# Fitting a helical minibinder to the charged and nonpolar surface of HigA

The site on HigA, a bacterial addiction module antidote protein, posed a problem of mixed chemistry: acidic and basic side chains lay among aliphatic and aromatic ones. Covering nonpolar surface is generally favorable, but stripping water from a nearby charge is costly unless a polar partner takes its place.

Target sequence: MDNIINGMRPIHPGEILREEFLSPMNLSSNALAIELHVPAPRINEIVRERRSITADTALRLARYFGTSAEFWMGLQDDYDLKTCQRKLDETLGRIIPRQ

Starting 94-residue minibinder: HKPSKEVLEKKEIILKEFKKLYKKTFSLKQEVLAEYIKDDIEIVYNVAKKYKDLNPKINKAYGFLKRFKKRHKTYDKVTILSLLQANMDMLEKI

Modelled complex:
């Protein structure tokens, strides 16, 4: 089953930060916050998937990890669209597409 | 410090395989993605593994691919493409 169904869940960019960056580097959220010059709660809440990545944070992450800022913003945008789609599904169905 | 000719040659070999994986991923529907790219991921992984000690960025790509063999099943198409692109961009900087 899991080999057939792939990635249907919304993925918070905090999961990517945690699993693909922090964990492999053995880098804590607190240590990252120090390096980024931001308050620790900002990074801790992103990693816990309770806070969105803003442009400000995306630029700091991009500088520190060597990604583009667009990498982080793109992950956030995709998450926001998918979660908002789930919340708005019935409402969107009542909007008539313009021909 | 400028990379050696060998590092640049192996970087290009690895990038070529990443680009093939990216193109295949882009062409596939979400529902079949995890199973259909499994062997392609293994190919890129083995190439990166072979040269993992030549350069820190190649080593980082190898580490990503090692985790990705298992984790790609948990990611959607957008996330997979984004992660592949980030690794290609990192290798281009060599």
């Amino acid at each position: 089953m899991d080999n057939i169904i792939n990635g249907m869940r919304p993925i918070h960019p905090g999961e990517i930060l945690r699993e693909e960056f922090l964990s492999p580097m053995n880098l804590s959220s607190n240590a990252l916050a120090i390096e980024l010059h931001v308050p620790a709660p900002r990074i801790n809440e992103i990693v816990r998937e309770r806070r969105s990545i803003t442009a400000d944070t995306a630029l700091r992450l991009a500088r520190y990890f060597g990604t583009s800022a667009e990498f982080w913003m793109g992950l956030q945008d995709d998450y926001d669209l998918k979660t908002c789609q789930r919340k708005l599904d019935e409402t969107l169905g009542r909007i008539i597409p313009r021909q | 410090h400028k990379p050696s000719k060998e590092v640049l040659e192996k970087k290009e070999i690895i990038l070529k395989e990443f680009k093939k994986l990216y193109k295949k991923t882009f062409s596939l529907k979400q529902e079949v993605l995890a199973e259909y790219i499994k062997d392609d991921i293994e190919i890129v992984y083995n190439v990166a593994k072979k040269y993992k000690d030549l350069n820190p960025k190649i080593n980082k790509a190898y580490g990503f691919l090692k985790r990705f063999k298992k984790r790609h099943k948990t990611y959607d198409k957008v996330t997979i493409l984004s992660l592949l692109q980030a690794n290609m961009d990192m290798l281009e900087k060599i």

All structures and binding outcomes described here were computed, and none was measured. A script chose the mutations, making each candidate from the best design so far.

## K93H

Binder K93, in helix 4, hydrogen-bonded to the backbone of target G66. The candidate carrying K93H matched the starting design in predicted binding and was not kept. H93 made no steady contact, which suggested that the hydrogen bond contributed little.

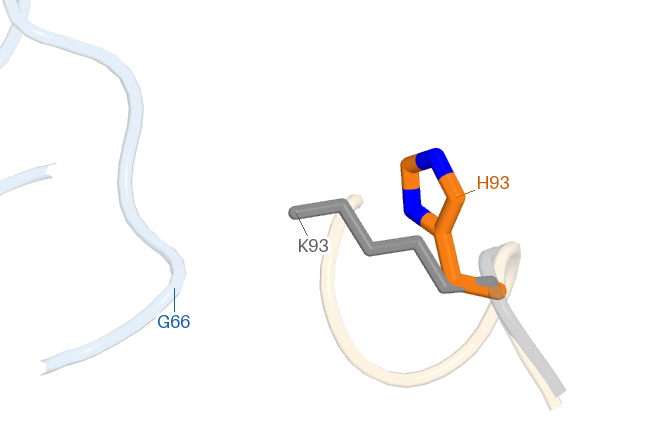
K93H is shown near target G66, with the old side chain gray, the new one orange and the target residue blue. The close-ups each come from a single predicted structure, whose polar contacts are dashed; the text follows the consensus of the predictions, so the two can differ.

## R67K+R71M

In binder helix 3, R67 formed a salt bridge with target E20 and rested against P24. Binder R71 paired with target E15, E19 and E20, although it also lay near the positive R9.

Relative to the starting design, R67K+R71M seemed to strongly disfavor complex formation in the model. The binder could no longer be placed reliably on HigA. Methionine has no charge and lysine offers fewer hydrogen bonds than arginine, so the acidic cluster was probably left short of partners. Neither mutation was tested alone.

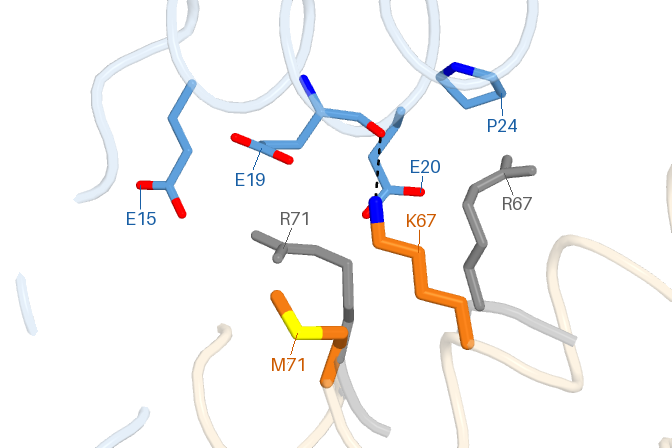
R67K+R71M is shown with target E15, E19, E20 and P24.

## D76F

Binder D76, in the loop before helix 4, touched target G7 and I11 and formed a salt bridge with K82, close to the like-charged D78. Under D76F, the interface was predicted to become much weaker. No dependable binding geometry emerged. Losing the salt bridge or fitting a ring into the short loop may have outweighed any relief from charge repulsion.

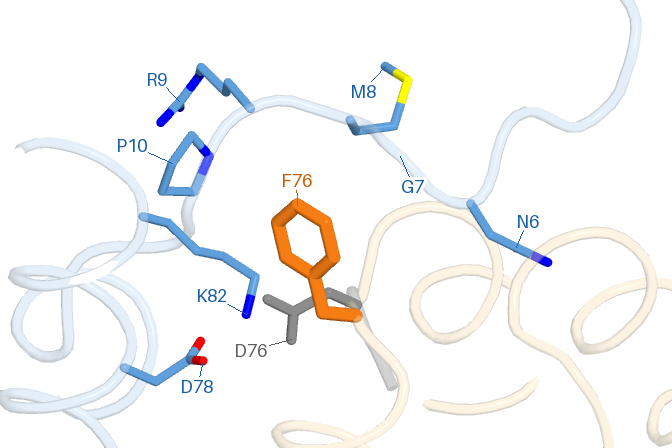
D76F is shown with target N6 through P10, D78 and K82.

## D76Y

This candidate replaced the same binder aspartate, the partner of target K82, with tyrosine. The calculations indicated that D76Y strongly disfavored complex formation.

Y76 lay against target M8, R9 and K82 and hydrogen-bonded to the M8 backbone, but the binder shifted. Its Q30 reached target I5, while T74 lost a backbone hydrogen bond to target R9 and Y75 left target I11. Both aromatic replacements thus appeared to upset the seating of the loop.

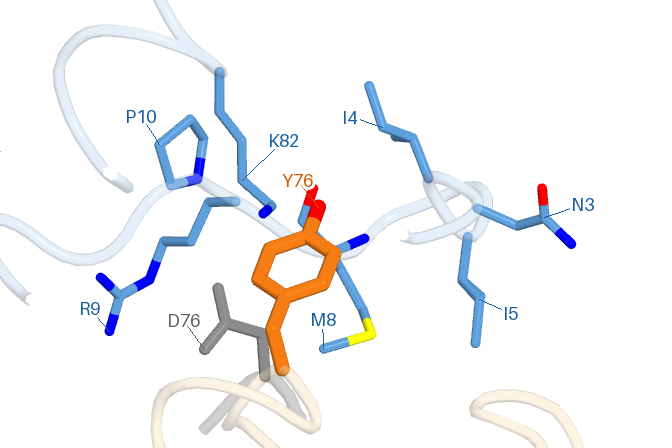
D76Y is shown with target residues including I5, M8, R9 and K82.

## Y75T+K93T

Binder loop residue Y75 covered target I11 and I16 and hydrogen-bonded to E20, while binder K93 reached target G66. The binder bearing Y75T+K93T was predicted to underperform the starting design.

T75 retained only the I11 contact, T93 had no steady partner, and binder T74 lost its bond to target R9. Threonine was probably too short to span both the isoleucines and the glutamate. The neutral K93H result pointed toward position 75 as the cause, without proving it.

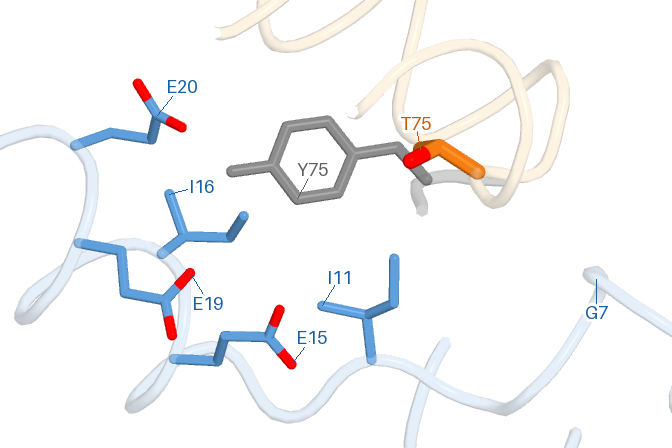
Y75T is shown with target residues including I11, I16 and E20.

## E35N+I80D

Neither E35 in binder helix 2 nor I80 in helix 4 had a steady contact with HigA. The candidate carrying E35N+I80D fell short of the starting design in predicted binding.

N35 met target I4 and binder L83 gained target E20, while D80 stayed out of contact, so the contacts did not explain the decline. A charge in place of isoleucine may have disturbed the binder's own packing.

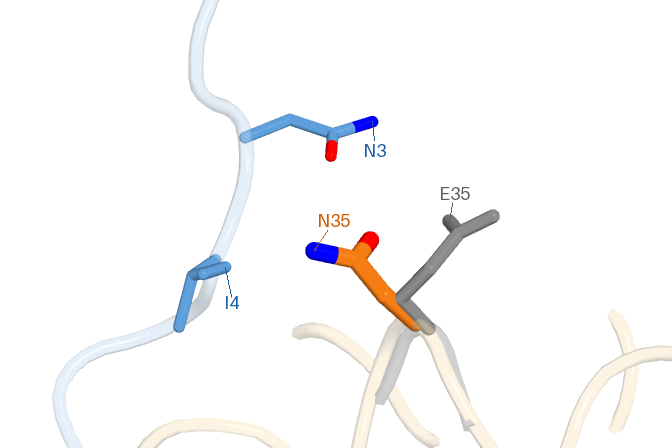
E35N is shown beside target N3 and I4.

## R71I+T79F

Binder R71 engaged the target's glutamate cluster, and T79 in helix 4 sat against target I11, I16 and L75. Relative to the starting design, R71I+T79F seemed to disfavor the modelled complex severely.

The prediction gave no trustworthy arrangement of the two chains. Isoleucine could not supply the salt bridges, and phenylalanine may have crowded a space suited to threonine. Either or both could have been responsible.

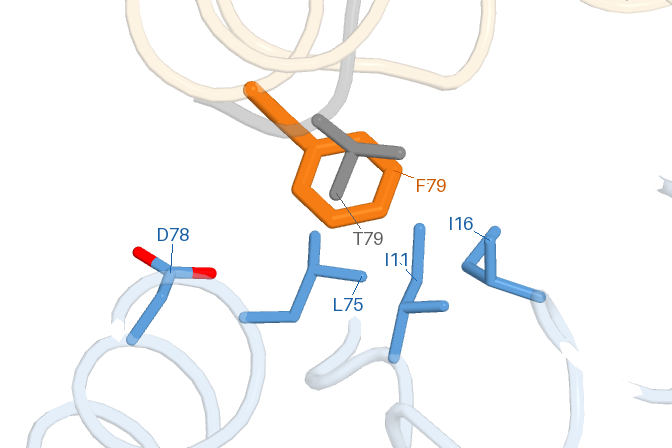
T79F is shown with target I11, I16, L75 and D78.

## L33Q+D76T

Binder L33, in helix 2, had no steady target partner, whereas D76 contacted target G7, I11 and K82. Under L33Q+D76T, the interface was expected to become weaker, so the starting design remained the best so far.

Q33 made no lasting contact, and T76 touched K82 without a salt bridge. All three replacements of D76 had removed that charge pair and fared worse, consistent with a useful role for it, although L33Q may have contributed here.

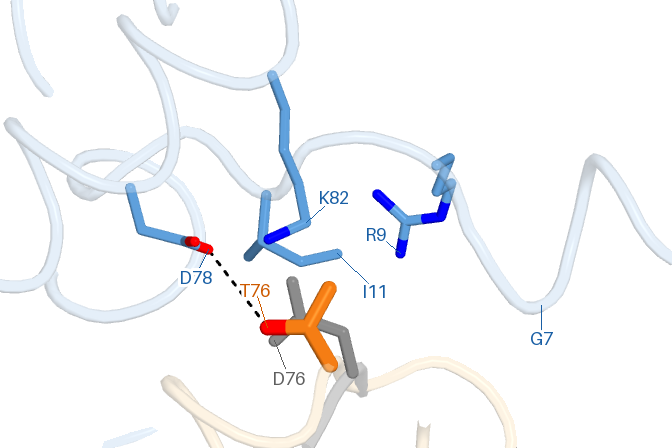
D76T is shown with target G7, R9, I11, D78 and K82.

## F26K+Q30E

Binder F26, in helix 1, made no steady contact, and Q30 in helix 2 only grazed target G7 and M8. The calculations indicated that F26K+Q30E strongly favored complex formation, and both mutations were carried forward.

E30 settled against target G7 and binder L83 gained target E20, while K26 had no steady partner. These modest changes did not account for so large a gain. Better seating of the helices was one possibility, but the two mutations' contributions could not be separated.

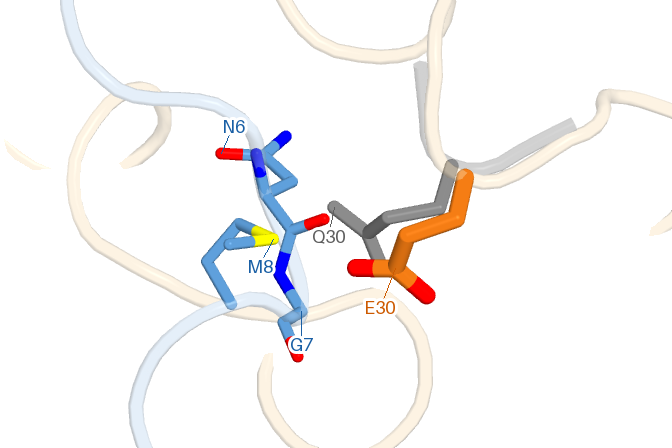
Q30E is shown beside target N6, G7 and M8.

## H72Y+A86Y

Binder H72, in helix 3, brushed target N6, and A86 in helix 4 lay against target F71. The binder bearing H72Y+A86Y was predicted to perform like the best design so far and was not kept.

Y72 had no steady contact. Y86 reached target F21, T67 and F71 and hydrogen-bonded to the F65 backbone. Meanwhile, binder R71 traded its salt bridge to target E15 and its packing against E19 for a hydrogen bond to the E19 backbone. Gains and losses may have cancelled.

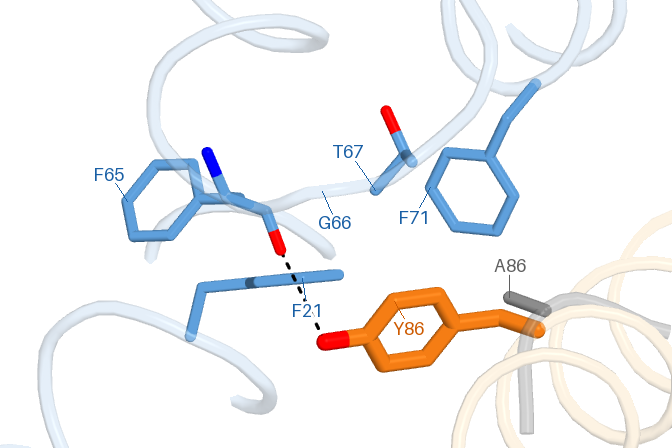
A86Y is shown with target F21, F65, G66, T67 and F71.

## L83H+K93M

In binder helix 4, L83 touched target E20 and F71, and K93 bonded to the target G66 backbone. The candidate carrying L83H+K93M fell far below the best design so far in predicted binding.

H83 touched target I16 and hydrogen-bonded to E20 but left F71, while M93 only skimmed target T67. The binder shifted, and its R71, D76 and T79 lost their links to target E20, I11 and I16, respectively. A polar ring at position 83 may have competed with R71 for E20, though its effect was not isolated.

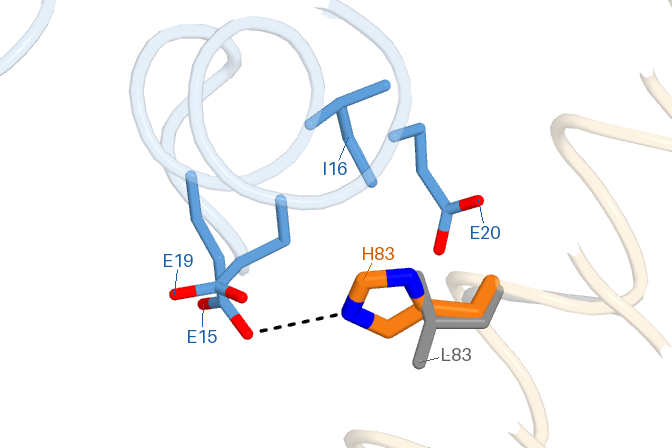
L83H is shown with target E15, I16, E19 and E20, with the old binder laid onto the new pose.

## K60F

Binder K60, in helix 3, had no steady contact with HigA. Relative to the best design so far, K60F seemed to favor complex formation in the model, and it was carried forward.

F60 nestled against target F21 and M25. Binder L83 gained target I16 and binder M90 gained target F21. Binder R71 exchanged its E15 salt bridge for a bond to the target E19 backbone, and D76 left target I11. The new ring probably helped by covering a nonpolar patch that lysine had left unused.

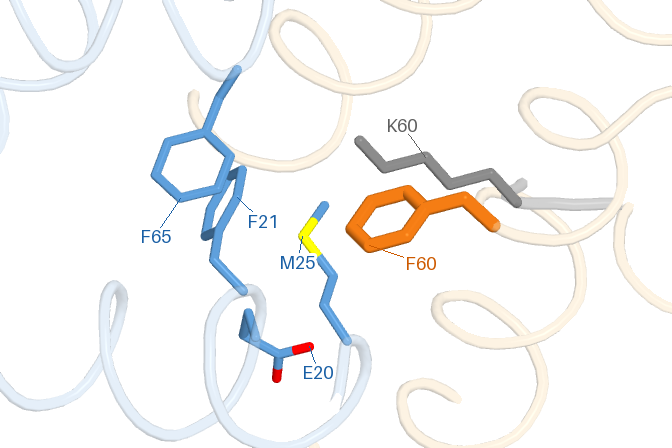
K60F is shown with target E20, F21, M25 and F65.

## S82Y

Binder S82, in helix 4, touched target F71. Under S82Y, the predicted interface became neither stronger nor weaker, and serine was retained. Y82 kept F71 and added target G74 and L75, while binder K73 gained a backbone hydrogen bond to target N6. There appeared to be room for a ring, but no net reward for it.

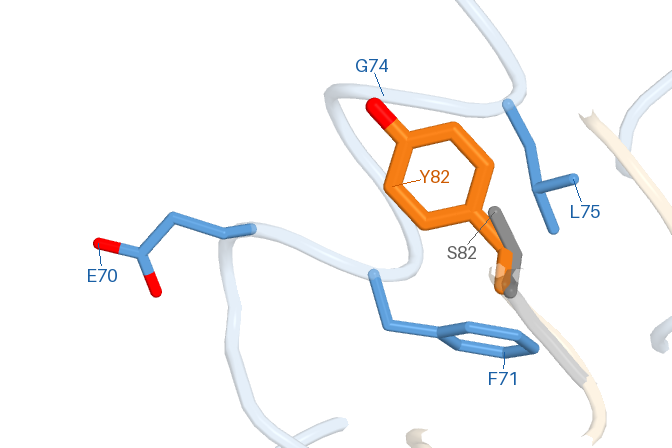
S82Y is shown with target E70, F71, G74 and L75.

## T79W+K93S

Binder T79 now sat against target I11 and I16, and K93 against target G66. The calculations indicated that T79W+K93S strongly disfavored complex formation.

W79 kept both isoleucines, added target H12, P13 and L75, and hydrogen-bonded to D78. However, S93 had no steady contact, and binder T74 lost its backbone bond to target R9. Bulk at position 79 may have displaced the neighboring loop. That would also fit T79F, though both rings came with a second mutation.

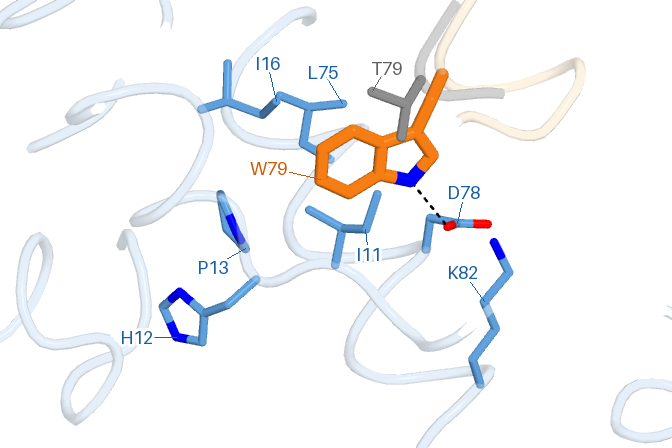
T79W is shown with target residues including I11, H12, P13, I16, L75 and D78.

## F64V

Binder F64, in helix 3, made only glancing contact with target E20. The binder bearing F64V was predicted to underperform the best design so far by a wide margin.

V64 still grazed E20, but contacts changed elsewhere. Binder L83 left target I16, M90 left target F21, and R71 lost its bond to the target E19 backbone. New packing by R71 and Y75 against the glutamates evidently did not compensate. F64 probably braced the side chains that met HigA directly.

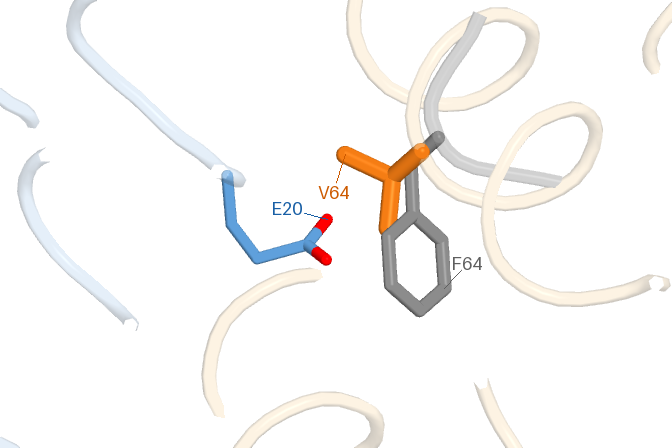
F64V is shown near target E20.

## A86Y+M90K

In binder helix 4, A86 touched target F71, and M90 lay across target F21, G66 and T67. The candidate carrying A86Y+M90K trailed the best design so far in predicted binding.

Y86 made the same contacts as before, but K90 found no steady partner. Binder Y75 and T79 lost target I11, and L83 lost target I16. Giving up methionine's nonpolar packing was a plausible cause, although Y86 might also have been less compatible with a binder that now had F60.

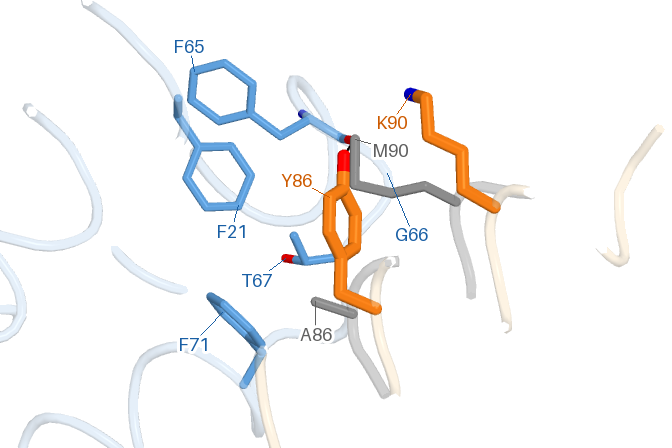
A86Y+M90K is shown with target F21, F65, G66, T67 and F71.

## What the predictions favored against HigA

The best design overall carried F26K+Q30E+K60F. Its interface was modelled with confidence, and its predicted binding was far better than that of the starting design.

Final sequence: HKPSKEVLEKKEIILKEFKKLYKKTKSLKEEVLAEYIKDDIEIVYNVAKKYKDLNPKINFAYGFLKRFKKRHKTYDKVTILSLLQANMDMLEKI

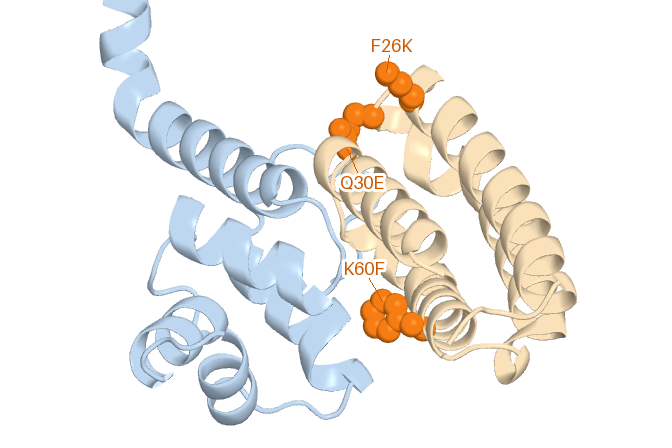
The final complex is shown with HigA pale blue, the binder pale orange and the F26K+Q30E+K60F side chains as orange spheres.

The predictions favored matching the target's charges, with binder R67 and R71 facing target E19 and E20, and binder D76 facing target K82. Beside them, binder Y75 supplied a ring for target I11 and I16 and a hydroxyl for E20, while T74 held a backbone hydrogen bond to target R9. Binder K26 and E30 were favored as a pair, for reasons that remained unclear.

On the nonpolar surface, the models preferred an aromatic binder residue at 60 against target F21 and M25, a compact threonine at 79, leucine at 83 and methionine at 90, with F64 as likely support. Binder position 82 tolerated tyrosine and 93 tolerated histidine, without benefit.

The predictions argued against rings at binder position 76 and against shrinking F64. With less certainty, because the mutations came in pairs, they also argued against removing the charge at 71, shortening Y75, adding bulk at 79, or placing polar side chains at 80, 83 or 90. Extra contacts brought no predicted gain when they came at the expense of the binder loop's hold on HigA.